User: A glutamate sits beside a hydrophobic patch on the helices of my target, an ATP-binding protein from a Gammaproteobacteria bacterium. How does my starting nanobody meet that surface?

Target sequence: MPGQQTLTLALRNDLTEISRIADEIEAFGEAHDWEMQWIYNTNLALDELITNSISYGELDDRDDAIRVMLHVDDGTLTVVMEDDGAPFNPFEEAPVPDIDADVDDRNIGGLGVFFVKTIASDYNYQRIDGINRVTLVQESKEQ

Starting nanobody: EVQLVESGGGLVQAGGSLRLSCVASGIDRISDYMAWYRQPPGNERDWVATIGRSRSYYADSVKGRFTVSRDNAKNTLYLQMNSLEPEDTATYYCWDYILKIWGQGTLVTVSS

A model of the two together, with the target as the first chain:
Amino acid sequence: MPGQQTLTLALRNDLTEISRIADEIEAFGEAHDWEMQWIYNTNLALDELITNSISYGELDDRDDAIRVMLHVDDGTLTVVMEDDGAPFNPFEEAPVPDIDADVDDRNIGGLGVFFVKTIASDYNYQRIDGINRVTLVQESKEQ
Amino acid sequence: EVQLVESGGGLVQAGGSLRLSCVASGIDRISDYMAWYRQPPGNERDWVATIGRSRSYYADSVKGRFTVSRDNAKNTLYLQMNSLEPEDTATYYCWDYILKIWGQGTLVTVSS
């Protein structure tokens, strides 16, 4: 019985790929009895991150413009997303919302990265040898 | 100040339907990432449904019976609940993932 599970996906530089990989991730998670929150958190986080990469990353038109790896080991789900586009750290571009402030003039549009920060146990951005790499970690909520 | 206010709860017989609303105030538009949770009497708050920009997800216990939706023009999140069962009795809360705030809750009671 495997205690590890890995799914690797390659995406074209095309927003329609988000729906395709969401279906693949859902099927993979269901086949391996993932917690439902891993499936929905991952798909919604990738929707946000992939949209940003395609919109701002100046990606080439290749079949593997974005690569995604999902790996489960010992109750921990790790998601790694890579592209070789222009440097873009999604986690530095949005301030932390301040709900105590008067929000009449507060701009909360384009703040989807805070969803990622909210659901991830850990998140990291690196730029290594021309590759943007985003890593998300989710821990199992089961005991 | 940003607030989420749920409404639409009440007493309903098993097999019936209710539509819950969660109105966001103090912001120009409702967040793209919202959820419904519920807290049965004497129990912890359980996840019901999450809605993002293009996809929605549901707990297994409500799939096929509940539908989450959003009306951005009204800053309102909805939960359509059909084929209600006594096990659906709970206080229902909306959650905003971006602002990390809860609504006050609305009570749904399903009688046999």

Expert: Binder Tyr33 in CDR1 hydrogen-bonds to that glutamate, target Glu48, and lies against the patch at Leu44 and Phe115. CDR2 reaches the target's Asp23, Tyr40 and Asp47, while CDR3 covers its Phe114, Phe115 and Thr118. Numbering is sequential along each chain, with no antibody scheme. All structures and binding effects here come from calculation, not experiment. Each variant is compared with the template, the best design so far.

User: What do Ile27→Leu, Tyr33→Phe and Ile101→Gly do together?

Expert: Predicted affinity falls. Phe33 keeps a ring against target Gly112 and Phe115 but lacks the hydroxyl that bonds to Glu48. Leu27 in CDR1 gives up a contact with target Ile108, and Gly101 in CDR3 gives up one with target Ile99. Any of these losses could contribute.

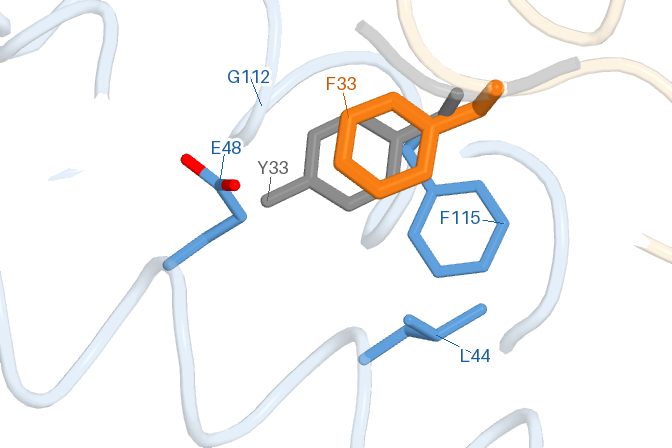
Tyr33→Phe, with the old side chain gray, the new one orange, and target Leu44, Glu48, Gly112 and Phe115 blue. Each close-up shows one of several predicted models, with close polar atoms joined by dashes; the text goes by what most predictions agree on, which may be fewer bonds.

User: What about Arg55→Asn alone?

Expert: It is predicted to be very harmful. Arg55 in CDR2 forms a salt bridge with target Asp23, bonds to the backbone of Ser19 and rests against Ala22. The variant cannot be placed reliably, but a short, neutral asparagine probably lacks the reach and charge that suit this acidic spot.

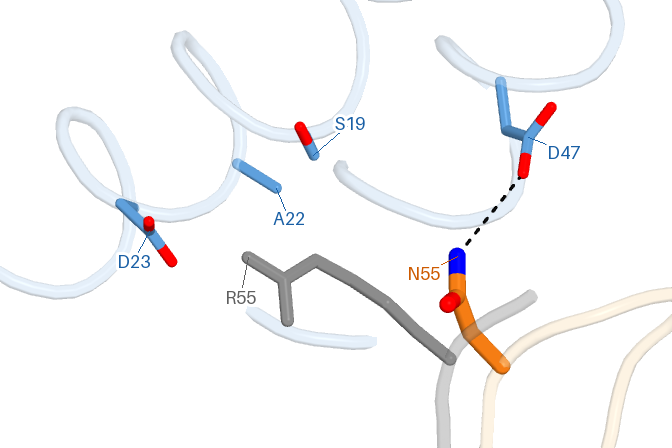
Arg55→Asn beside target Ser19, Ala22, Asp23 and Asp47.

User: And Arg55→Trp with Trp95→His and Lys100→Leu?

Expert: The calculation strongly disfavors them and yields no dependable binding geometry. Tryptophan cannot replace the salt bridge to target Asp23. In the template's CDR3, Trp95 grazes target Thr118 and Lys100 lies against it, so those changes may share the blame.

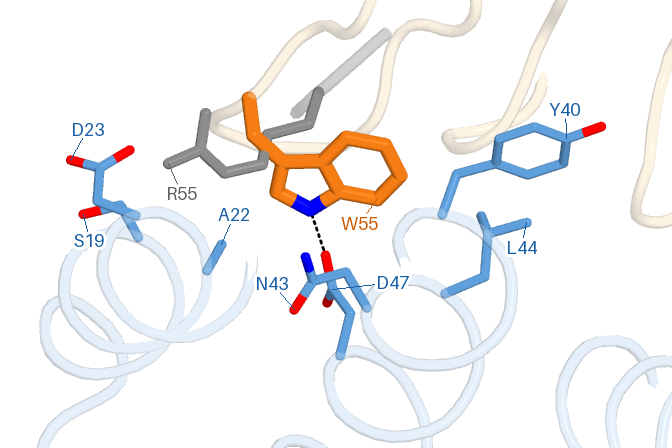
Arg55→Trp with target residues including Ser19, Ala22, Asp23 and Tyr40.

User: How do Ile27→Leu and Tyr97→Arg fare?

Expert: Predicted affinity falls sharply. In the template, Ile27 touches target Ile108, while Tyr97 in CDR3 sits against target Phe115 and Ile119 and bonds through its backbone to Thr118. A charged arginine plausibly suits that greasy surface less well than a ring, though the new contacts are uncertain and neither change is isolated.

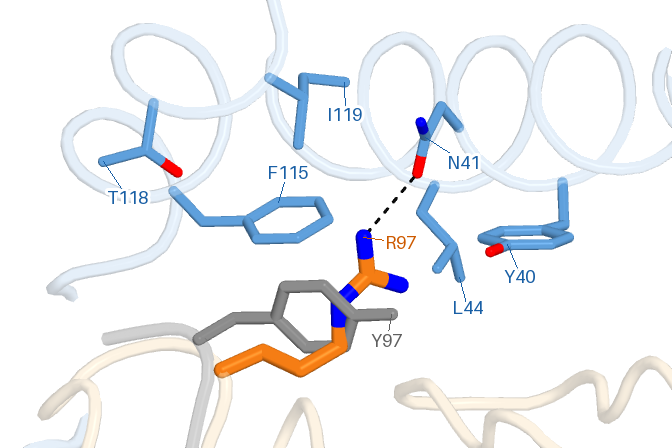
Tyr97→Arg with target residues including Phe115, Thr118 and Ile119.

User: What happens with Asp28→Ala, Ser56→Thr and Tyr57→Phe?

Expert: The set is computed to be highly unfavorable, leaving the nanobody's placement unresolved. Binder Asp28 only brushes target Asp104, and binder Ser56 has no lasting partner. Tyr57 in CDR2, however, nestles among target Glu26, Tyr40, Asn43 and Leu44 and hydrogen-bonds to Asn43. Losing its hydroxyl is a possible cause, which this variant cannot separate from the other changes.

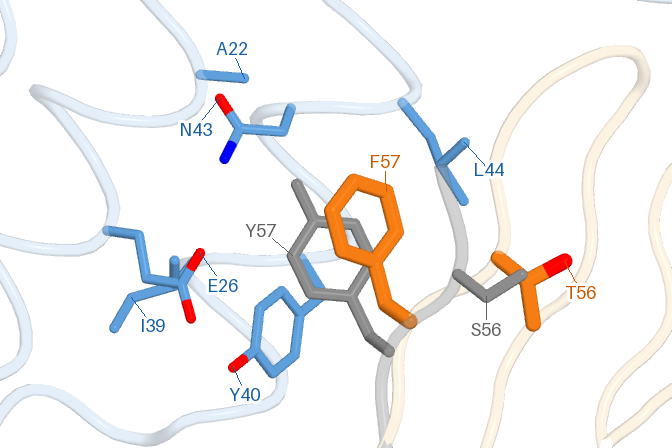
Tyr57→Phe and Ser56→Thr with target residues including Glu26, Tyr40, Asn43 and Leu44.

User: Suppose Tyr57→Phe comes with Tyr33→Thr and Ser54→Ala instead?

Expert: That is predicted to diminish binding greatly. The template's Tyr33, Ser54 and Tyr57 hydrogen-bond to target Glu48, Asp47 and Asn43, respectively. Alanine and phenylalanine have no hydroxyl, and threonine is much shorter than tyrosine. Lost polar contacts are a reasonable inference, although no trustworthy complex emerges.

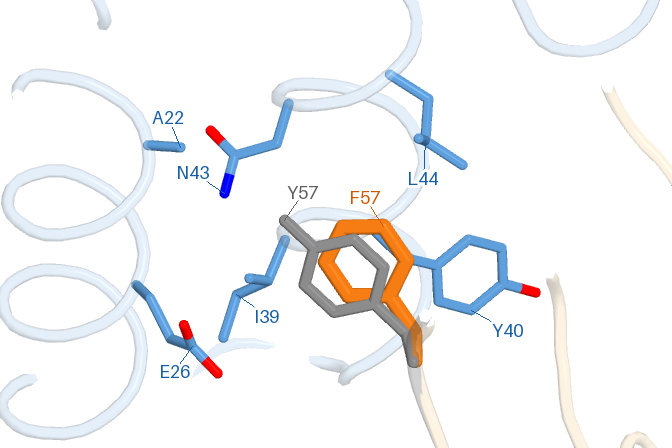
Tyr57→Phe, laid onto the earlier design's pose, near target Glu26, Tyr40, Asn43 and Leu44.

User: What does Arg29→Phe do?

Expert: Predicted affinity rises, and this variant becomes the template. Arg29 in CDR1 skims target Ile108 and Gly109, whereas Phe29 lightly touches target Val103 and Leu111. An uncharged ring may suit those nonpolar neighbors better. Still, the contacts do not fully explain the gain, especially since others disappear, including the bond from binder Ser54 to target Asp47.

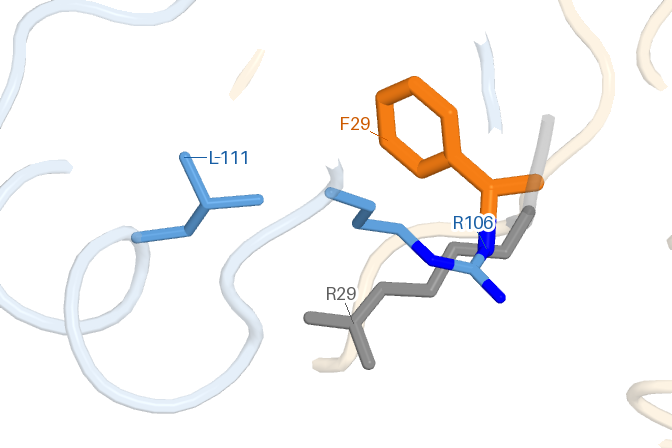
Arg29→Phe, with the old binder laid onto the new pose, beside target Arg106 and Leu111.

User: How about Arg53→Thr with Tyr57→Arg?

Expert: This pair is heavily disfavored by the calculation. In CDR2, it removes both Arg53's salt bridge to target Glu48 and the ring that lies against target Tyr40 and Leu44. Either loss could matter, and where the new side chains would settle is unclear.

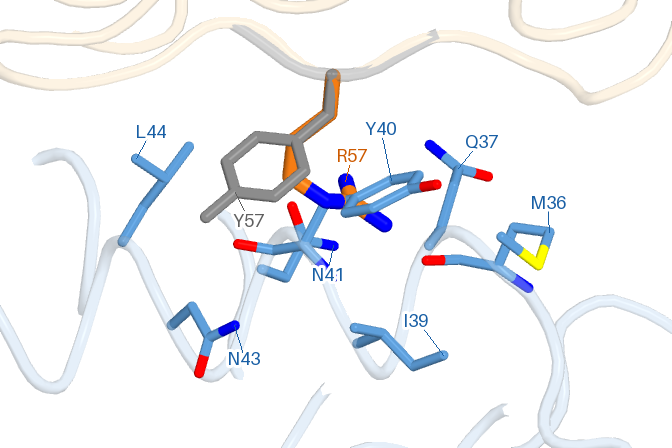
Tyr57→Arg, laid onto the earlier design's pose, with target residues including Tyr40, Asn43 and Leu44.

User: And Lys100→Gln by itself?

Expert: It is predicted to be harmful. Lys100 rests against target Thr118, and Gln100 hydrogen-bonds to it, but binder Tyr97 loses its backbone bond to that same threonine. Binder Arg53 also gains a bond to the backbone of target Asp47. The new bonds apparently fail to repay what is lost.

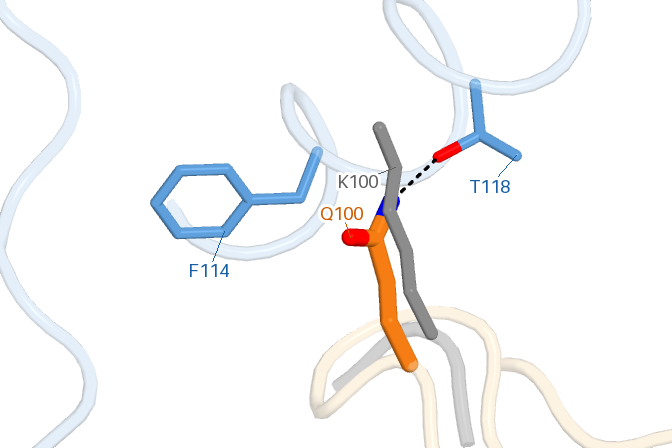
Lys100→Gln beside target Phe114 and Thr118.

User: What comes of Tyr33→Lys?

Expert: Predicted affinity falls steeply. Lys33 still touches target Leu44 and Phe115, and it replaces the hydrogen bond to Glu48 with a salt bridge. However, binder Asp32 now sits close to that glutamate. In this arrangement, repulsion between the acids and loss of the ring may outweigh the new attraction.

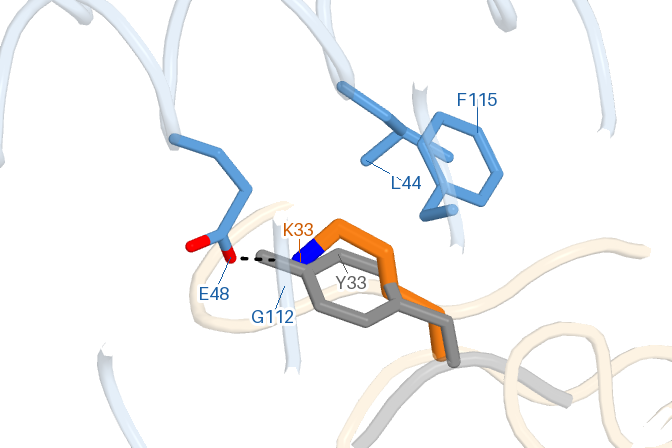
Tyr33→Lys among target Leu44, Glu48, Gly112 and Phe115.

User: What about Asp28→Trp and Phe29→Trp?

Expert: Together they are computed to be unfavorable. The old residues make only glancing contact around target Val103. Trp28 spreads over the target loop from Asp100 to Asp102 and bonds to its backbone, while Trp29 meets target Arg106 and Leu111. These richer contacts do not explain the decline, and they show that touching more surface need not improve a prediction.

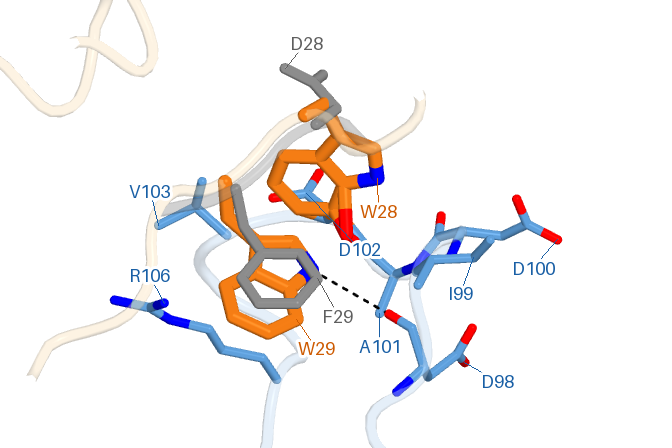
Asp28→Trp and Phe29→Trp with target residues including Asp100, Ala101, Asp102 and Arg106.

User: And Phe29→Trp with Arg53→Ala and Lys100→His?

Expert: These are predicted to diminish binding severely, with no well-defined complex to inspect. Alanine cannot keep Arg53's salt bridge to target Glu48, and the earlier variant lacking this arginine also fares badly. Neither isolates it, however, and here the binder residues facing target Leu111 and Thr118 change too.

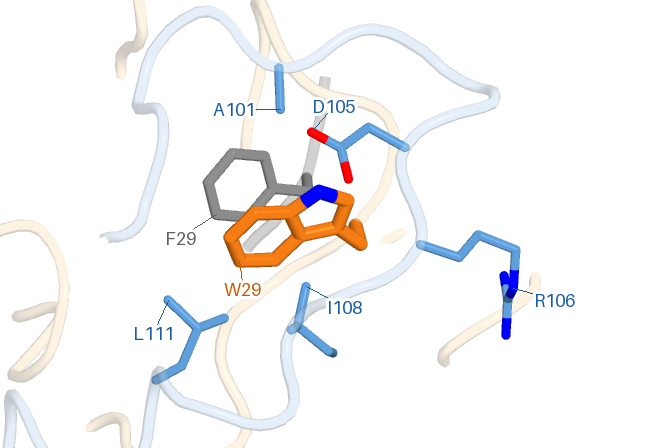
Phe29→Trp with target residues including Arg106, Ile108 and Leu111.

User: What is the effect of Thr50→Ser and Tyr97→Asp?

Expert: They are computed to be very unfavorable. Thr50 in CDR2 only just reaches target Leu44, while binder Tyr97 covers target Phe115 and Ile119. The variant's geometry is uncertain, but putting a charge against that hydrophobic surface is probably costly, as suspected for arginine at this position.

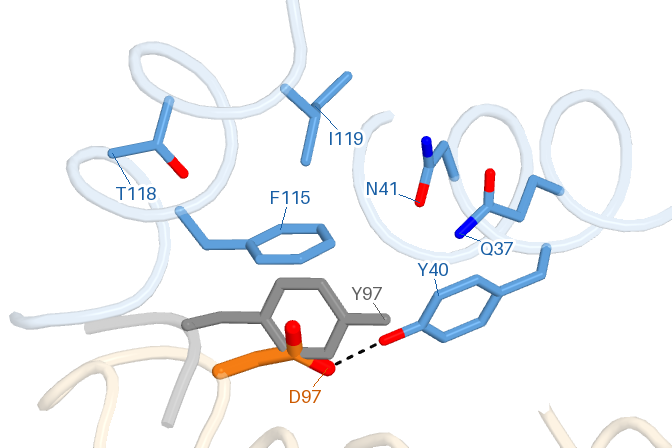
Tyr97→Asp with target residues including Tyr40, Phe115, Thr118 and Ile119.

User: How do Asp28→Ser and Thr50→Val fare?

Expert: They are predicted to boost binding, and both join Phe29 in the template. Valine swaps threonine's hydroxyl for a methyl, turning a marginal touch on target Leu44 into steady contact with Tyr40 and Leu44. Ser28 drops a faint contact with target Val103, and binder Arg53 gains a bond to the backbone of target Asp47. The better hydrophobic match is a plausible reason, though removing an acid at binder position 28 may also help.

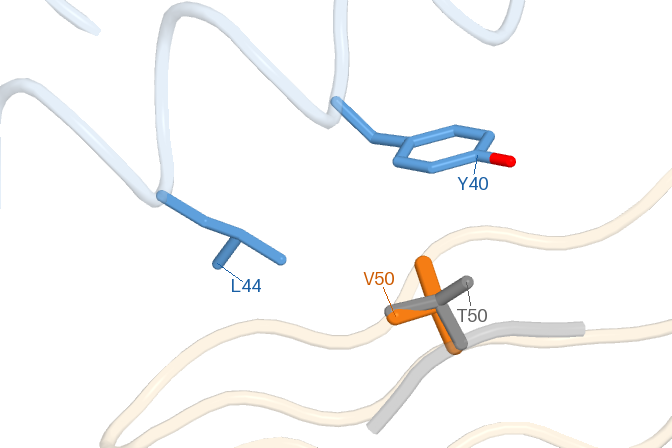
Thr50→Val beside target Tyr40 and Leu44.

User: What if this template takes Tyr33→Lys and Lys100→Gln?

Expert: The combination is predicted to be very harmful. Lys33 again trades a hydrogen bond for a salt bridge with target Glu48, with binder Asp32 close to that acid. Gln100 bonds to target Thr118, which lysine only grazes here, and touches Phe114. Meanwhile, binder Phe29 loses target Leu111, Val50 loses target Leu44, and Arg53 loses its bond to target Asp47. The new contacts seem to come at the expense of the surrounding fit.

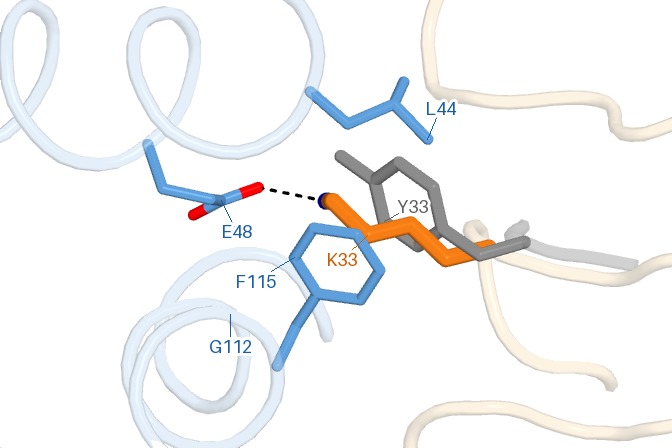
Tyr33→Lys beside target Leu44, Glu48, Gly112 and Phe115.

User: And Tyr33→Lys, Arg55→Lys and Lys100→Gln together?

Expert: Predicted affinity rises, and all three enter the template. The nanobody shifts on the target. Lys33 now forms salt bridges with both target Asp47 and Glu48 while staying against Leu44 and Phe115. Lys55 keeps the bridges that arginine makes to target Asp23 and Glu26 but releases Ser19, which bonds to binder Ser54 instead. Gln100 lies against target Pro97, Phe114 and Phe115 rather than Thr118. Binder Arg53 leaves target Glu48 and reaches Ile18, while binder Asp32 ends up near target Asp47.

Only Arg55→Lys separates this variant from the previous one, so it makes the difference in this background. Perhaps the smaller positive group permits a placement that suits Lys33. Its effect without the other two changes is unknown.

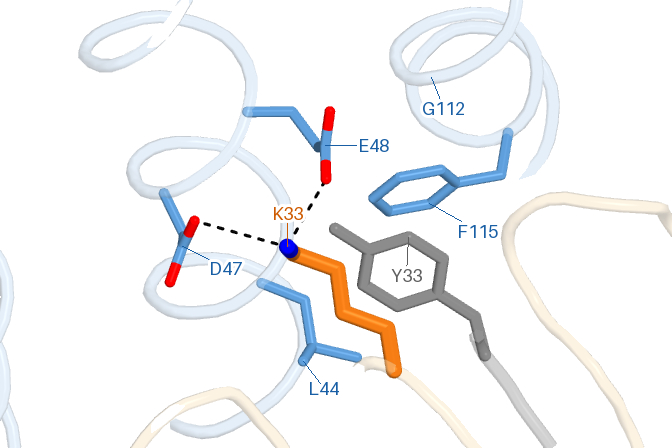
Tyr33→Lys among target Leu44, Asp47, Glu48, Gly112 and Phe115.

User: Which design is best overall?

Expert: That latest variant, whose predicted binding is far better than the starting nanobody's and whose interface is modelled with confidence. It carries Asp28→Ser, Arg29→Phe, Tyr33→Lys, Thr50→Val, Arg55→Lys and Lys100→Gln.

Final nanobody: EVQLVESGGGLVQAGGSLRLSCVASGISFISDKMAWYRQPPGNERDWVAVIGRSKSYYADSVKGRFTVSRDNAKNTLYLQMNSLEPEDTATYYCWDYILQIWGQGTLVTVSS

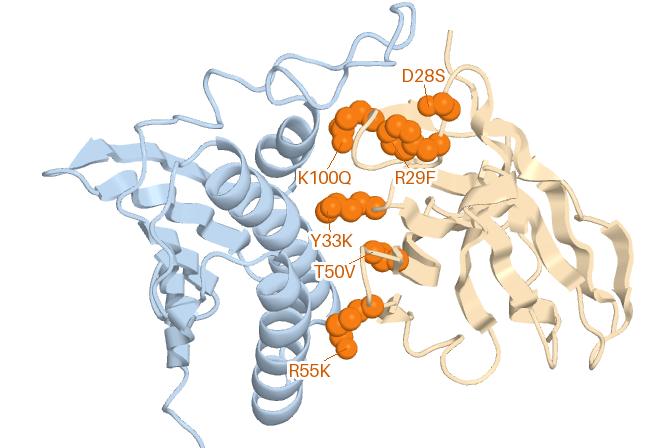
The whole final complex, with the target pale blue, the binder pale orange and side chains that differ from the start as orange spheres.

User: So what does this target want from a binder?

Expert: The predictions favor positive side chains facing its acids: binder Lys55 at target Asp23 and Glu26, Arg53 at target Asp47, and Lys33 at target Asp47 and Glu48. Lys33 is favored only alongside Lys55, in a design that also has Gln100. With Arg55, tyrosine does better at position 33.

They also favor nonpolar cover for the hydrophobic surface. Binder Trp47, Val50 and Tyr57 gather around target Tyr40, and binder Tyr97 and Ile98 meet target Phe115. At the rim, phenylalanine is preferred to arginine at binder position 29.

They argue against a neutral residue at binder position 55 and against introducing Lys33 or Gln100 alone. Less directly, since the changes come in groups, they discourage replacing Arg53 or Tyr57, charging position 97, and filling positions 28 and 29 with tryptophans. A new salt bridge or hydrogen bond appears to help only when the rest of the interface can accommodate it.